The target is a pentapeptide repeat-containing protein from Actinomycetes, and the binder is an antibody Fv with a heavy chain (HC) and a light chain (LC).

Target sequence: PDRSGADLAGADLRGADLRRADLRGTVLIGADLRRADLRGADLLGADTRGADLGGTDLRDALFLTRTQLDAARGDRVTHLPAWADRPAHWPA

Starting binder: VH: EVQLQQSGGELAKPGASVKMSCKSSGYTFTRFFMHWAKQAAGAGLEWIGYINTDNGDAAYNAAFKGKATLAADKSSSTAYMAAAALTSEDSAVYYCAREDKGKLAYWGQGTTLTVSS VL: DVLMTQAPLTLPVSLGDQASISCRSSQAVVFPNGINHVEWYLQKPGQSPALLIYKASNRFSGVPDRFSGSGSGTDFTLKISRVEAEDLGVYYCFQTLHEPETFGGGTKLEIK

In silico complex, binder last:
Amino acid sequence: PDRSGADLAGADLRGADLRRADLRGTVLIGADLRRADLRGADLLGADTRGADLGGTDLRDALFLTRTQLDAARGDRVTHLPAWADRPAHWPA
Amino acid sequence: EVQLQQSGGELAKPGASVKMSCKSSGYTFTRFFMHWAKQAAGAGLEWIGYINTDNGDAAYNAAFKGKATLAADKSSSTAYMAAAALTSEDSAVYYCAREDKGKLAYWGQGTTLTVSS
Amino acid sequence: DVLMTQAPLTLPVSLGDQASISCRSSQAVVFPNGINHVEWYLQKPGQSPALLIYKASNRFSGVPDRFSGSGSGTDFTLKISRVEAEDLGVYYCFQTLHEPETFGGGTKLEIK
Repeated sequence: PDRSGADLAGADLRGADLRRADLRGTVLIGADLRRADLRGADLLGADTRGADLGGTDLRDALFLTRTQLDAARGDRVTHLPAWADRPAHWPA
Repeated sequence: EVQLQQSGGELAKPGASVKMSCKSSGYTFTRFFMHWAKQAAGAGLEWIGYINTDNGDAAYNAAFKGKATLAADKSSSTAYMAAAALTSEDSAVYYCAREDKGKLAYWGQGTTLTVSS
Repeated sequence: DVLMTQAPLTLPVSLGDQASISCRSSQAVVFPNGINHVEWYLQKPGQSPALLIYKASNRFSGVPDRFSGSGSGTDFTLKISRVEAEDLGVYYCFQTLHEPETFGGGTKLEIK
């Protein structure tokens, strides 16, 4: 789905199917993305501060940055693209 | 119609292992996480963990880490829970439950495990 | 772990009575967006648990309007305005904010 530029701060997106979604510039501050599917989603310029990525699938996410991961929370079952190291502050 | 059909009851000896199944129908198996819960006789419900049915990644309640193992088979739309090194404390009804937007809206009928003393 | 404490443990009622069940969490179960991550389940005799209420106060699809949930933070309540025979069983609260997710100990609703 096209969510470009949307204000989704605090949104409950648990389990959402966001595969290949257009999330460019989307405000995801404090959003609950636990167990959401973001495979192939375009995250260019998305604001992920305080988002919860526990169990989220981010494989093949486009324009995902280390800064976006560091600003968010994840867990040991957050599925990251191959290039991404798991932020140290995420639980093991 | 969403259905979760769990495998039949098990009788096991202490020290053995068991693997129980939860077969899904009526929906796309890989689009929803599967949770598992334990209910010992006369006791309440205890959350075991969940599994991503598409990629197999699982999260566990620490109380069950090393005891329970969750797995998923996409080709048969079936989730599994195995339990090892059984004791009488593992005797319980075990449920699978499909998550729908964060809530456990659909439950299997339960699998009764009895571990002889 | 977040402890979910239910009261009473057993609630005897006559059919048609109002019933009230409380659930207290040892930590706040509110997400930063303000949503209270508490659910209520009913397990009828011989059956699997069934979802009644999510996000503390939202009735799940098909749940009769005699069921209502309320509360915030650490204190939550399930009310049944007029108990029917089909409402008998064990009620569980459940929090989904903190891992491990945890159930309350249950409240058995039974006939006097």

The site is a stretch of loops where aspartates and arginines lie close together, among them D12 and R14, D17 and R19, and D32, R34 and R35, along with V77 and H79. A charged side chain reaching for a partner here can easily meet a like charge too.

Binder residues carry an HC or LC prefix, and residues without one belong to the target. Numbering runs sequentially along each chain and follows no antibody scheme. Each variant is made from the best design so far, the incumbent, and compared with it. All structures and binding outcomes are computed, not measured, and may be mistaken.

## Variant 1: HC R31H

HC R31, in CDR-H1, forms a salt bridge with D17 and lies against both it and the like-charged R19. Would HC R31H be expected to raise or lower binding?

Result: Lower it, most likely. The variant cannot be modelled in a reliable pose. Histidine is shorter and mostly neutral, so it probably gives up the attraction to D17.

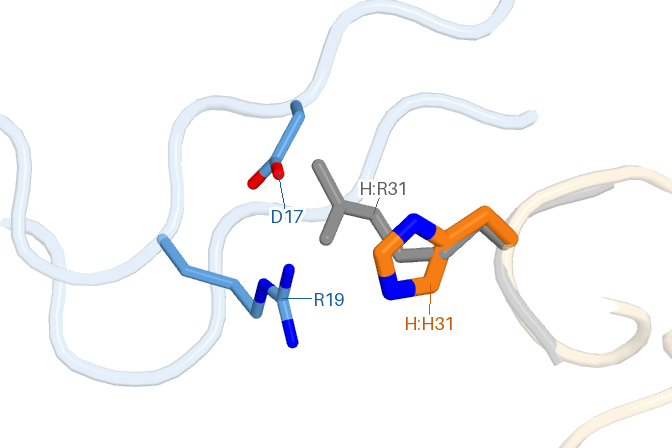
HC R31H near D17 and R19, with the old side chain gray, the new one orange and target residues blue. The close-ups each come from a single predicted structure, whose polar contacts are dashed; the description keeps to bonds found in a majority of the models.

## Variant 2: HC Y50F

HC Y50, in CDR-H2, rests against R35 and V77. Does the HC Y50F variant retain less affinity than the incumbent?

Result: Yes, it is predicted to retain far less. Its placement is uncertain, but the mutation removes only the hydroxyl, which suggests that this group matters in a way the packing contacts do not reveal.

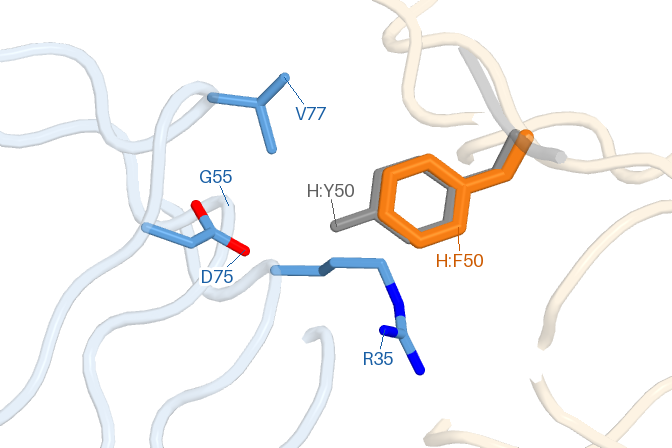
HC Y50F with R35, G55, D75 and V77.

## Variant 3: HC N55R

HC N55, also in CDR-H2, hydrogen-bonds to H79. Is HC N55R expected to increase affinity?

Result: No; a decrease is expected. No dependable geometry emerges. Arginine may be too long to keep that bond, and it could bring positive charge toward R59.

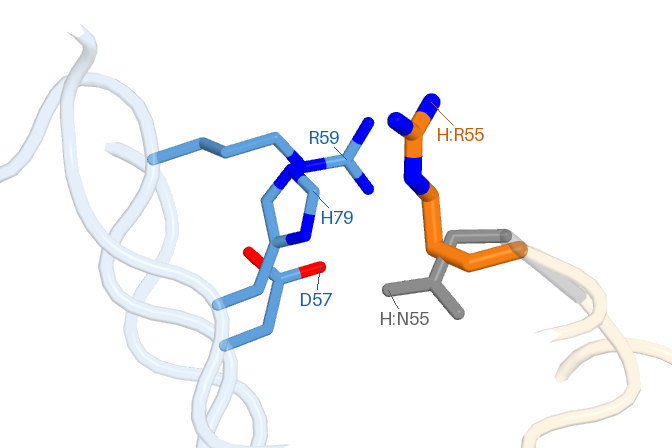
HC N55R with the target's D57, R59 and H79.

## Variant 4: HC R31L

Return to HC R31, paired with D17 and lying against R19. What is the binding outcome of HC R31L?

Result: A large predicted reduction. The new contacts are unresolved. Leucine offers hydrocarbon but cannot form a salt bridge, which is probably a poor trade between two charged residues.

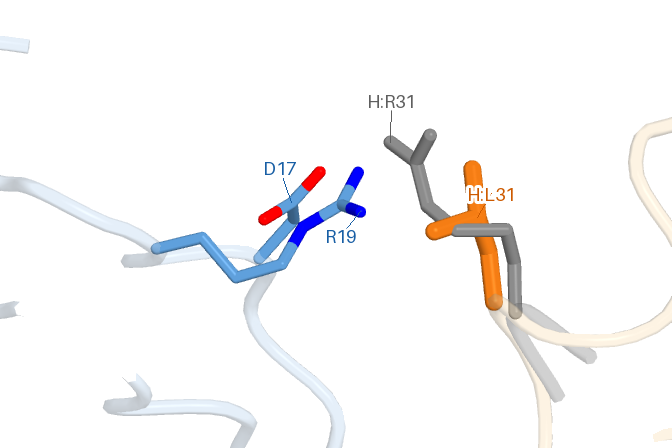
HC R31L beside D17 and R19.

## Variant 5: LC H37F

LC H37, in CDR-L1, makes a hydrogen bond to R14. How is binding affected by LC H37F?

Result: Negatively, and strongly so in the prediction. There is no trustworthy pose to inspect. Phenylalanine keeps a ring but has no polar atoms, which these charged surroundings may require.

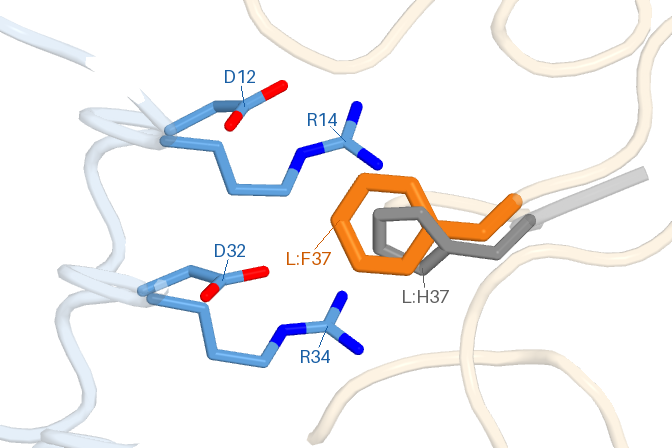
LC H37F among D12, R14, D32 and R34.

## Variant 6: HC Y50L

The ring of HC Y50 touches R35 and V77. Relative to the incumbent, would HC Y50L be expected to raise or lower binding?

Result: Lower it, most likely, and by a lot. Where the leucine sits is unclear. It lacks both the flat ring and the hydroxyl, so hydrophobic character alone seems insufficient here.

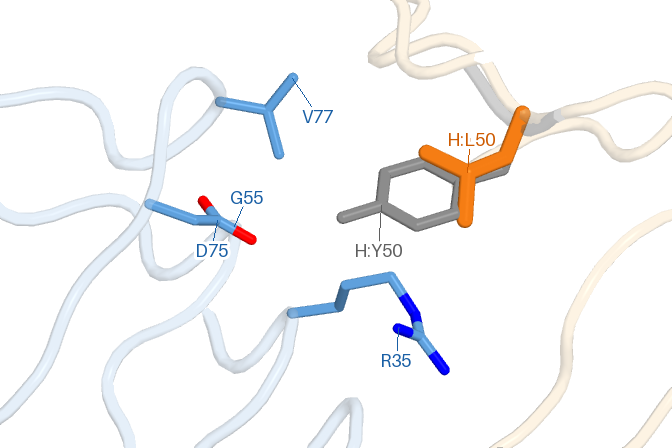
HC Y50L with R35, G55, D75 and V77.

## Variant 7: HC R31F

HC R31F puts an aromatic ring where arginine contacts D17 and R19. Does this variant retain less affinity than the incumbent?

Result: Yes, its computed affinity is much lower. The modelling settles on no clear arrangement. A ring could in principle stack on R19, but apparently that prospect does not make up for the charge that pairs with D17.

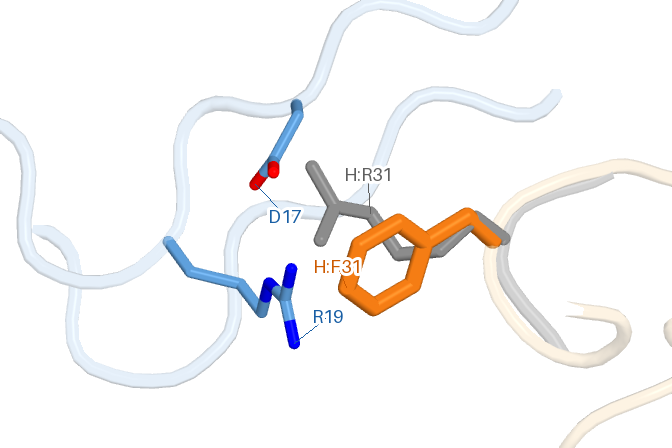
HC R31F beside D17 and R19.

## Variant 8: HC D57E

HC D57, in CDR-H2, sits against V77 and hydrogen-bonds to H79. Is HC D57E expected to increase affinity?

Result: No; a large decrease is expected. With the pose in doubt, the cause is a guess: one extra methylene may push the carboxylate into an unfavorable spot by the nonpolar V77. Even a conservative mutation can be costly.

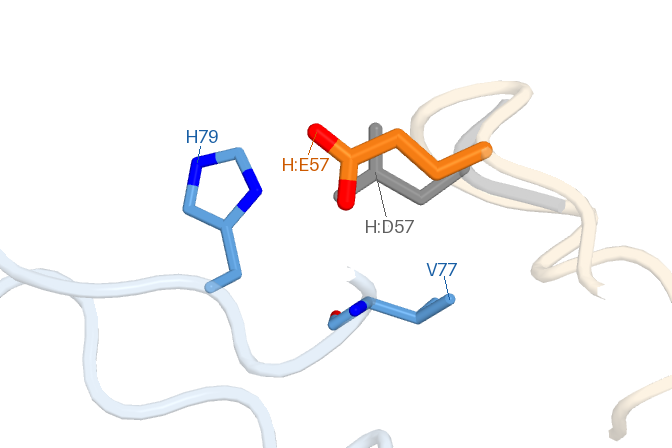
HC D57E next to V77 and H79.

## Variant 9: LC F31R

LC F31, in CDR-L1, lies across G30, A31, D32 and D52. What is the binding outcome of LC F31R?

Result: A large predicted improvement, and this variant becomes the incumbent. The arginine rests on D32 and forms salt bridges with D32 and D52. Giving these acids a charged partner appears to outweigh both the lost ring packing and the nearness of R34 and R73.

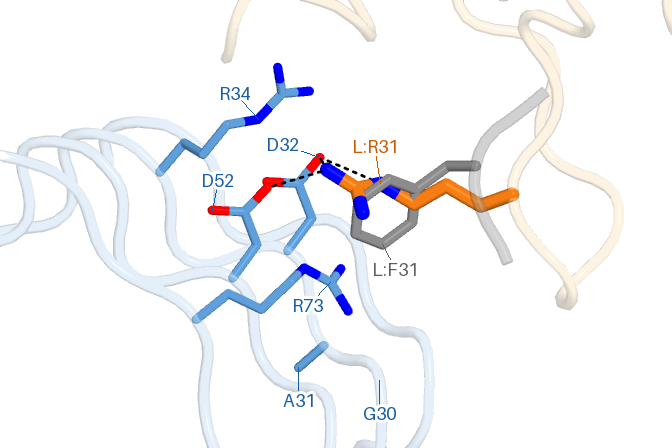
LC F31R with G30, A31, D32, R34, D52 and R73.

## Variant 10: LC R31L

LC R31 now bridges D32 and D52, close to the like charges of R34 and R73. How is binding affected by LC R31L?

Result: Negatively, with a steep predicted drop. Leucine only grazes D32. Elsewhere LC E101 gains a salt bridge to R35 and LC K55 no longer sits near R14, but these changes apparently cannot repay the lost pairing with the aspartates.

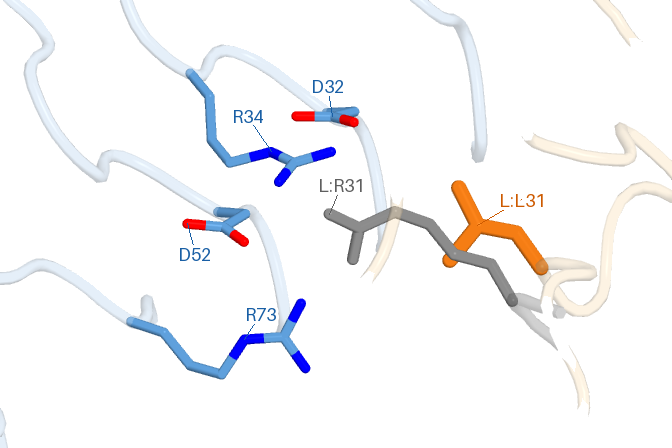
LC R31L with D32, R34, D52 and R73.

## Variant 11: LC H37R

In the incumbent, LC H37 makes only glancing contact with R14, D32 and R34. Would LC H37R be expected to raise or lower binding?

Result: Lower it sharply, most likely. The structure is too uncertain to read. Another positive charge may be unwelcome near R14 and R34, especially as LC R31 already pairs with D32.

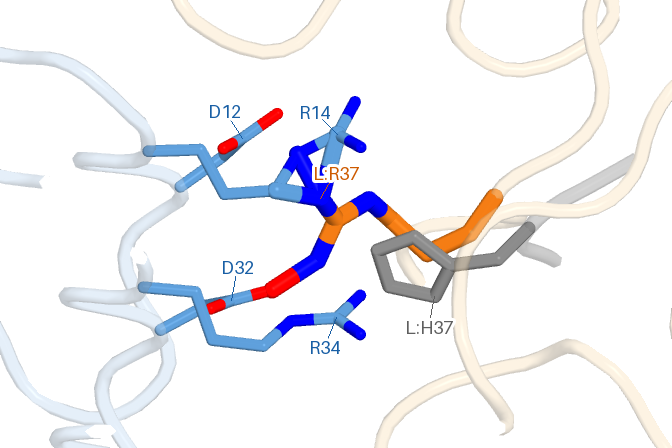
LC H37R among D12, R14, D32 and R34.

## Variant 12: HC F33E

HC F33, in CDR-H1, presses against R35. Does the HC F33E variant retain less affinity than the incumbent?

Result: Yes, far less is predicted. Glutamate might seem a natural partner for R35, but no reliable pose supports that pairing. R35 already has a salt bridge with HC E99, so the ring's surface is probably worth more than another acid.

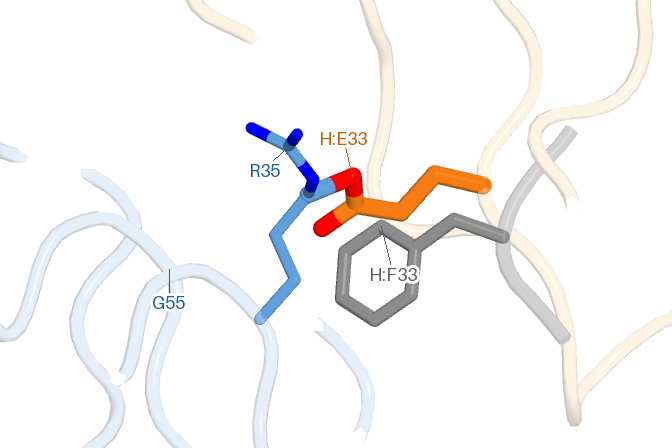
HC F33E near R35 and G55.

## Variant 13: HC R31H

With LC F31R in place, HC R31 forms salt bridges with both D17 and D37, near R19 and R39. Is HC R31H expected to increase affinity in this background?

Result: No; a decrease is expected again. Histidine merely brushes R19 and the salt bridges are gone, supporting the idea that this position needs reach and positive charge.

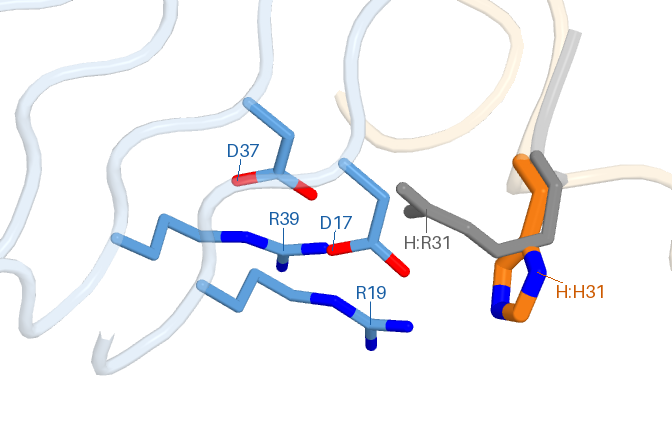
HC R31H with D17, R19, D37 and R39.

## Variant 14: HC Y50P

HC Y50 still leans on R35 and V77. What is the binding outcome of HC Y50P?

Result: A large reduction in modelled binding. Proline keeps no consistent contact with the target. It is probably too short to fill the tyrosine's space, and it may also distort the backbone.

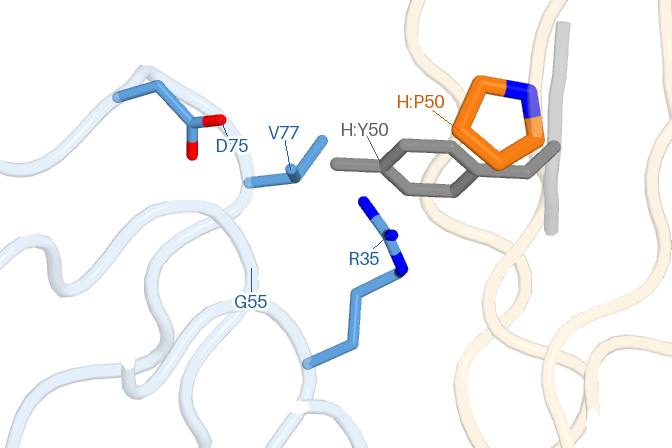
HC Y50P with R35, G55, D75 and V77.

## Variant 15: LC H37Y

LC H37 remains only lightly in touch with R14, D32 and R34. How is binding affected by LC H37Y?

Result: Positively, according to the prediction, so the mutation joins LC F31R in the incumbent. Tyrosine lies against R14 and D32 and hydrogen-bonds to D32. Elsewhere, LC R31 gains a hydrogen bond to the G30 backbone, the LC L97 backbone gains one to R34, and LC E101 forms a salt bridge with R35. The contrast with phenylalanine points to the hydroxyl, although that variant has a different background.

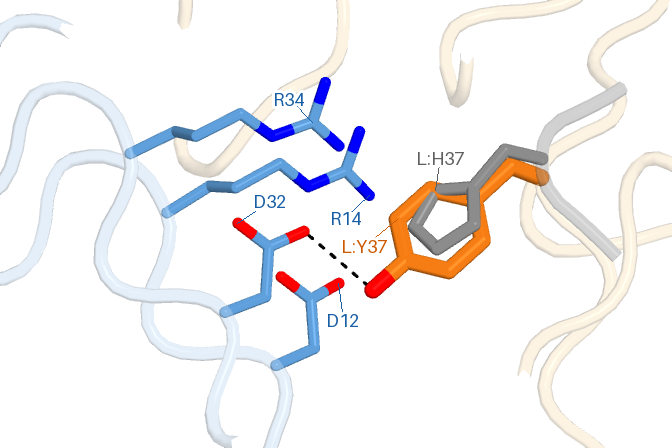
LC H37Y among D12, R14, D32 and R34.

## Variant 16: HC D57L

HC D57 still touches V77 and hydrogen-bonds to H79. Would HC D57L be expected to raise or lower binding?

Result: Raise it, most likely, and the mutation is carried forward. Leucine keeps the V77 contact without the hydrogen bond, while HC R31 now also presses against D37. A nonpolar neighbor seems to suit V77 better than either acid, and the bond from this position to H79 appears dispensable.

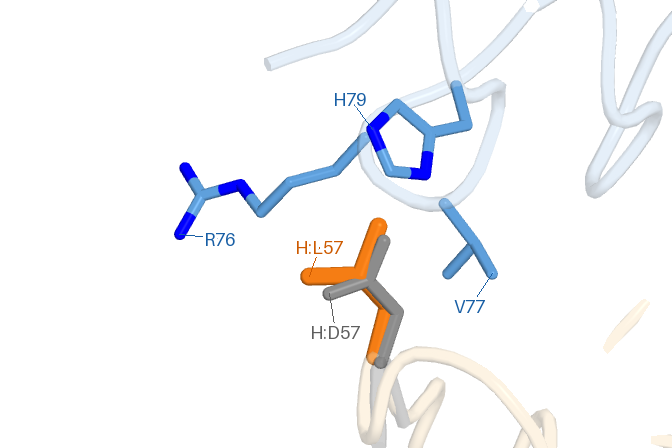
HC D57L next to V77 and H79.

## Variant 17: HC G102L

HC G102, in CDR-H3, scarcely reaches R14 and R35. Does the HC G102L variant retain less affinity than the incumbent?

Result: Yes, it is predicted to retain much less. Leucine does settle against D12 and R14, and LC I35 gains contact with D12, but HC R31 loses its packing with D37 and LC R31 comes near the like-charged R73. Covering charged residues with hydrocarbon may be costly, or the loop may need glycine's flexibility; the contacts do not decide between these.

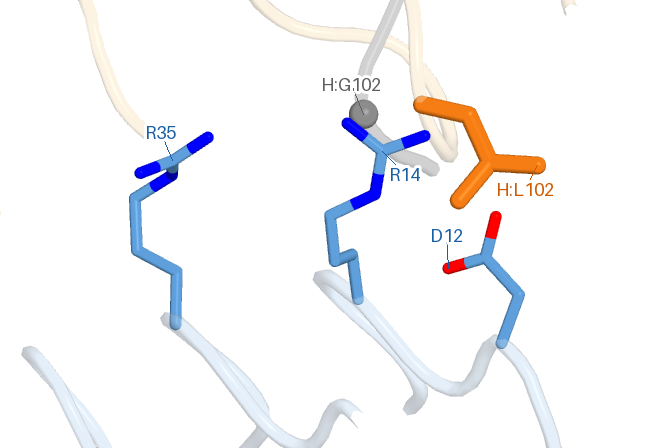
HC G102L with D12, R14 and R35.

## What the target wants

The best design overall carries LC F31R, LC H37Y and HC D57L. It is predicted to bind far better than the start, and its interface is modelled with confidence.

Final binder: VH: EVQLQQSGGELAKPGASVKMSCKSSGYTFTRFFMHWAKQAAGAGLEWIGYINTDNGLAAYNAAFKGKATLAADKSSSTAYMAAAALTSEDSAVYYCAREDKGKLAYWGQGTTLTVSS VL: DVLMTQAPLTLPVSLGDQASISCRSSQAVVRPNGINYVEWYLQKPGQSPALLIYKASNRFSGVPDRFSGSGSGTDFTLKISRVEAEDLGVYYCFQTLHEPETFGGGTKLEIK

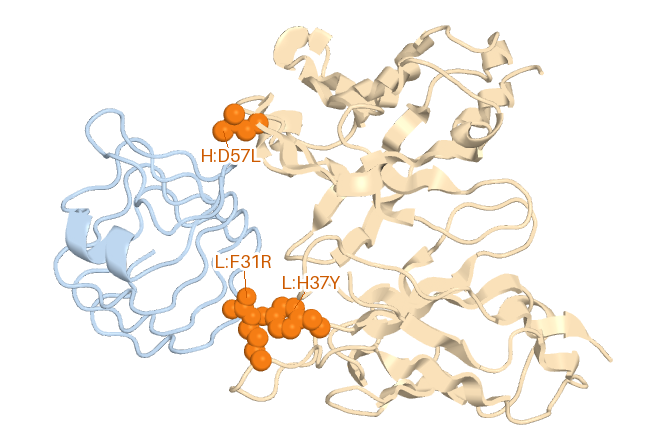
The final complex, with the target pale blue, the binder pale orange and the side chains that differ from the start as orange spheres.

The predictions favor arginine where it can reach paired aspartates: LC R31 for D32 and D52, and HC R31 for D17 and D37. Against the target's arginines they favor aromatic rings, with HC F33 and HC Y50 on R35 and LC Y37 on R14, and both tyrosines appear to need their hydroxyl. Beside V77 they prefer the nonpolar HC L57, and beside H79 the small, polar HC N55.

Further modelled salt bridges surround these positions, though no variant tests them: HC D54 with R39 and R59, HC E99 and LC E101 with R35, and LC K55 with D12.

The predictions disfavor replacing either bridging arginine with an uncharged side chain, removing the rings around R35, or lengthening the acid beside V77. They also count against arginine at HC position 55 or LC position 37, where target arginines are close, and against leucine in place of HC G102. On this highly charged surface, added contact seems to help only when the side chain's chemistry matches its neighbors.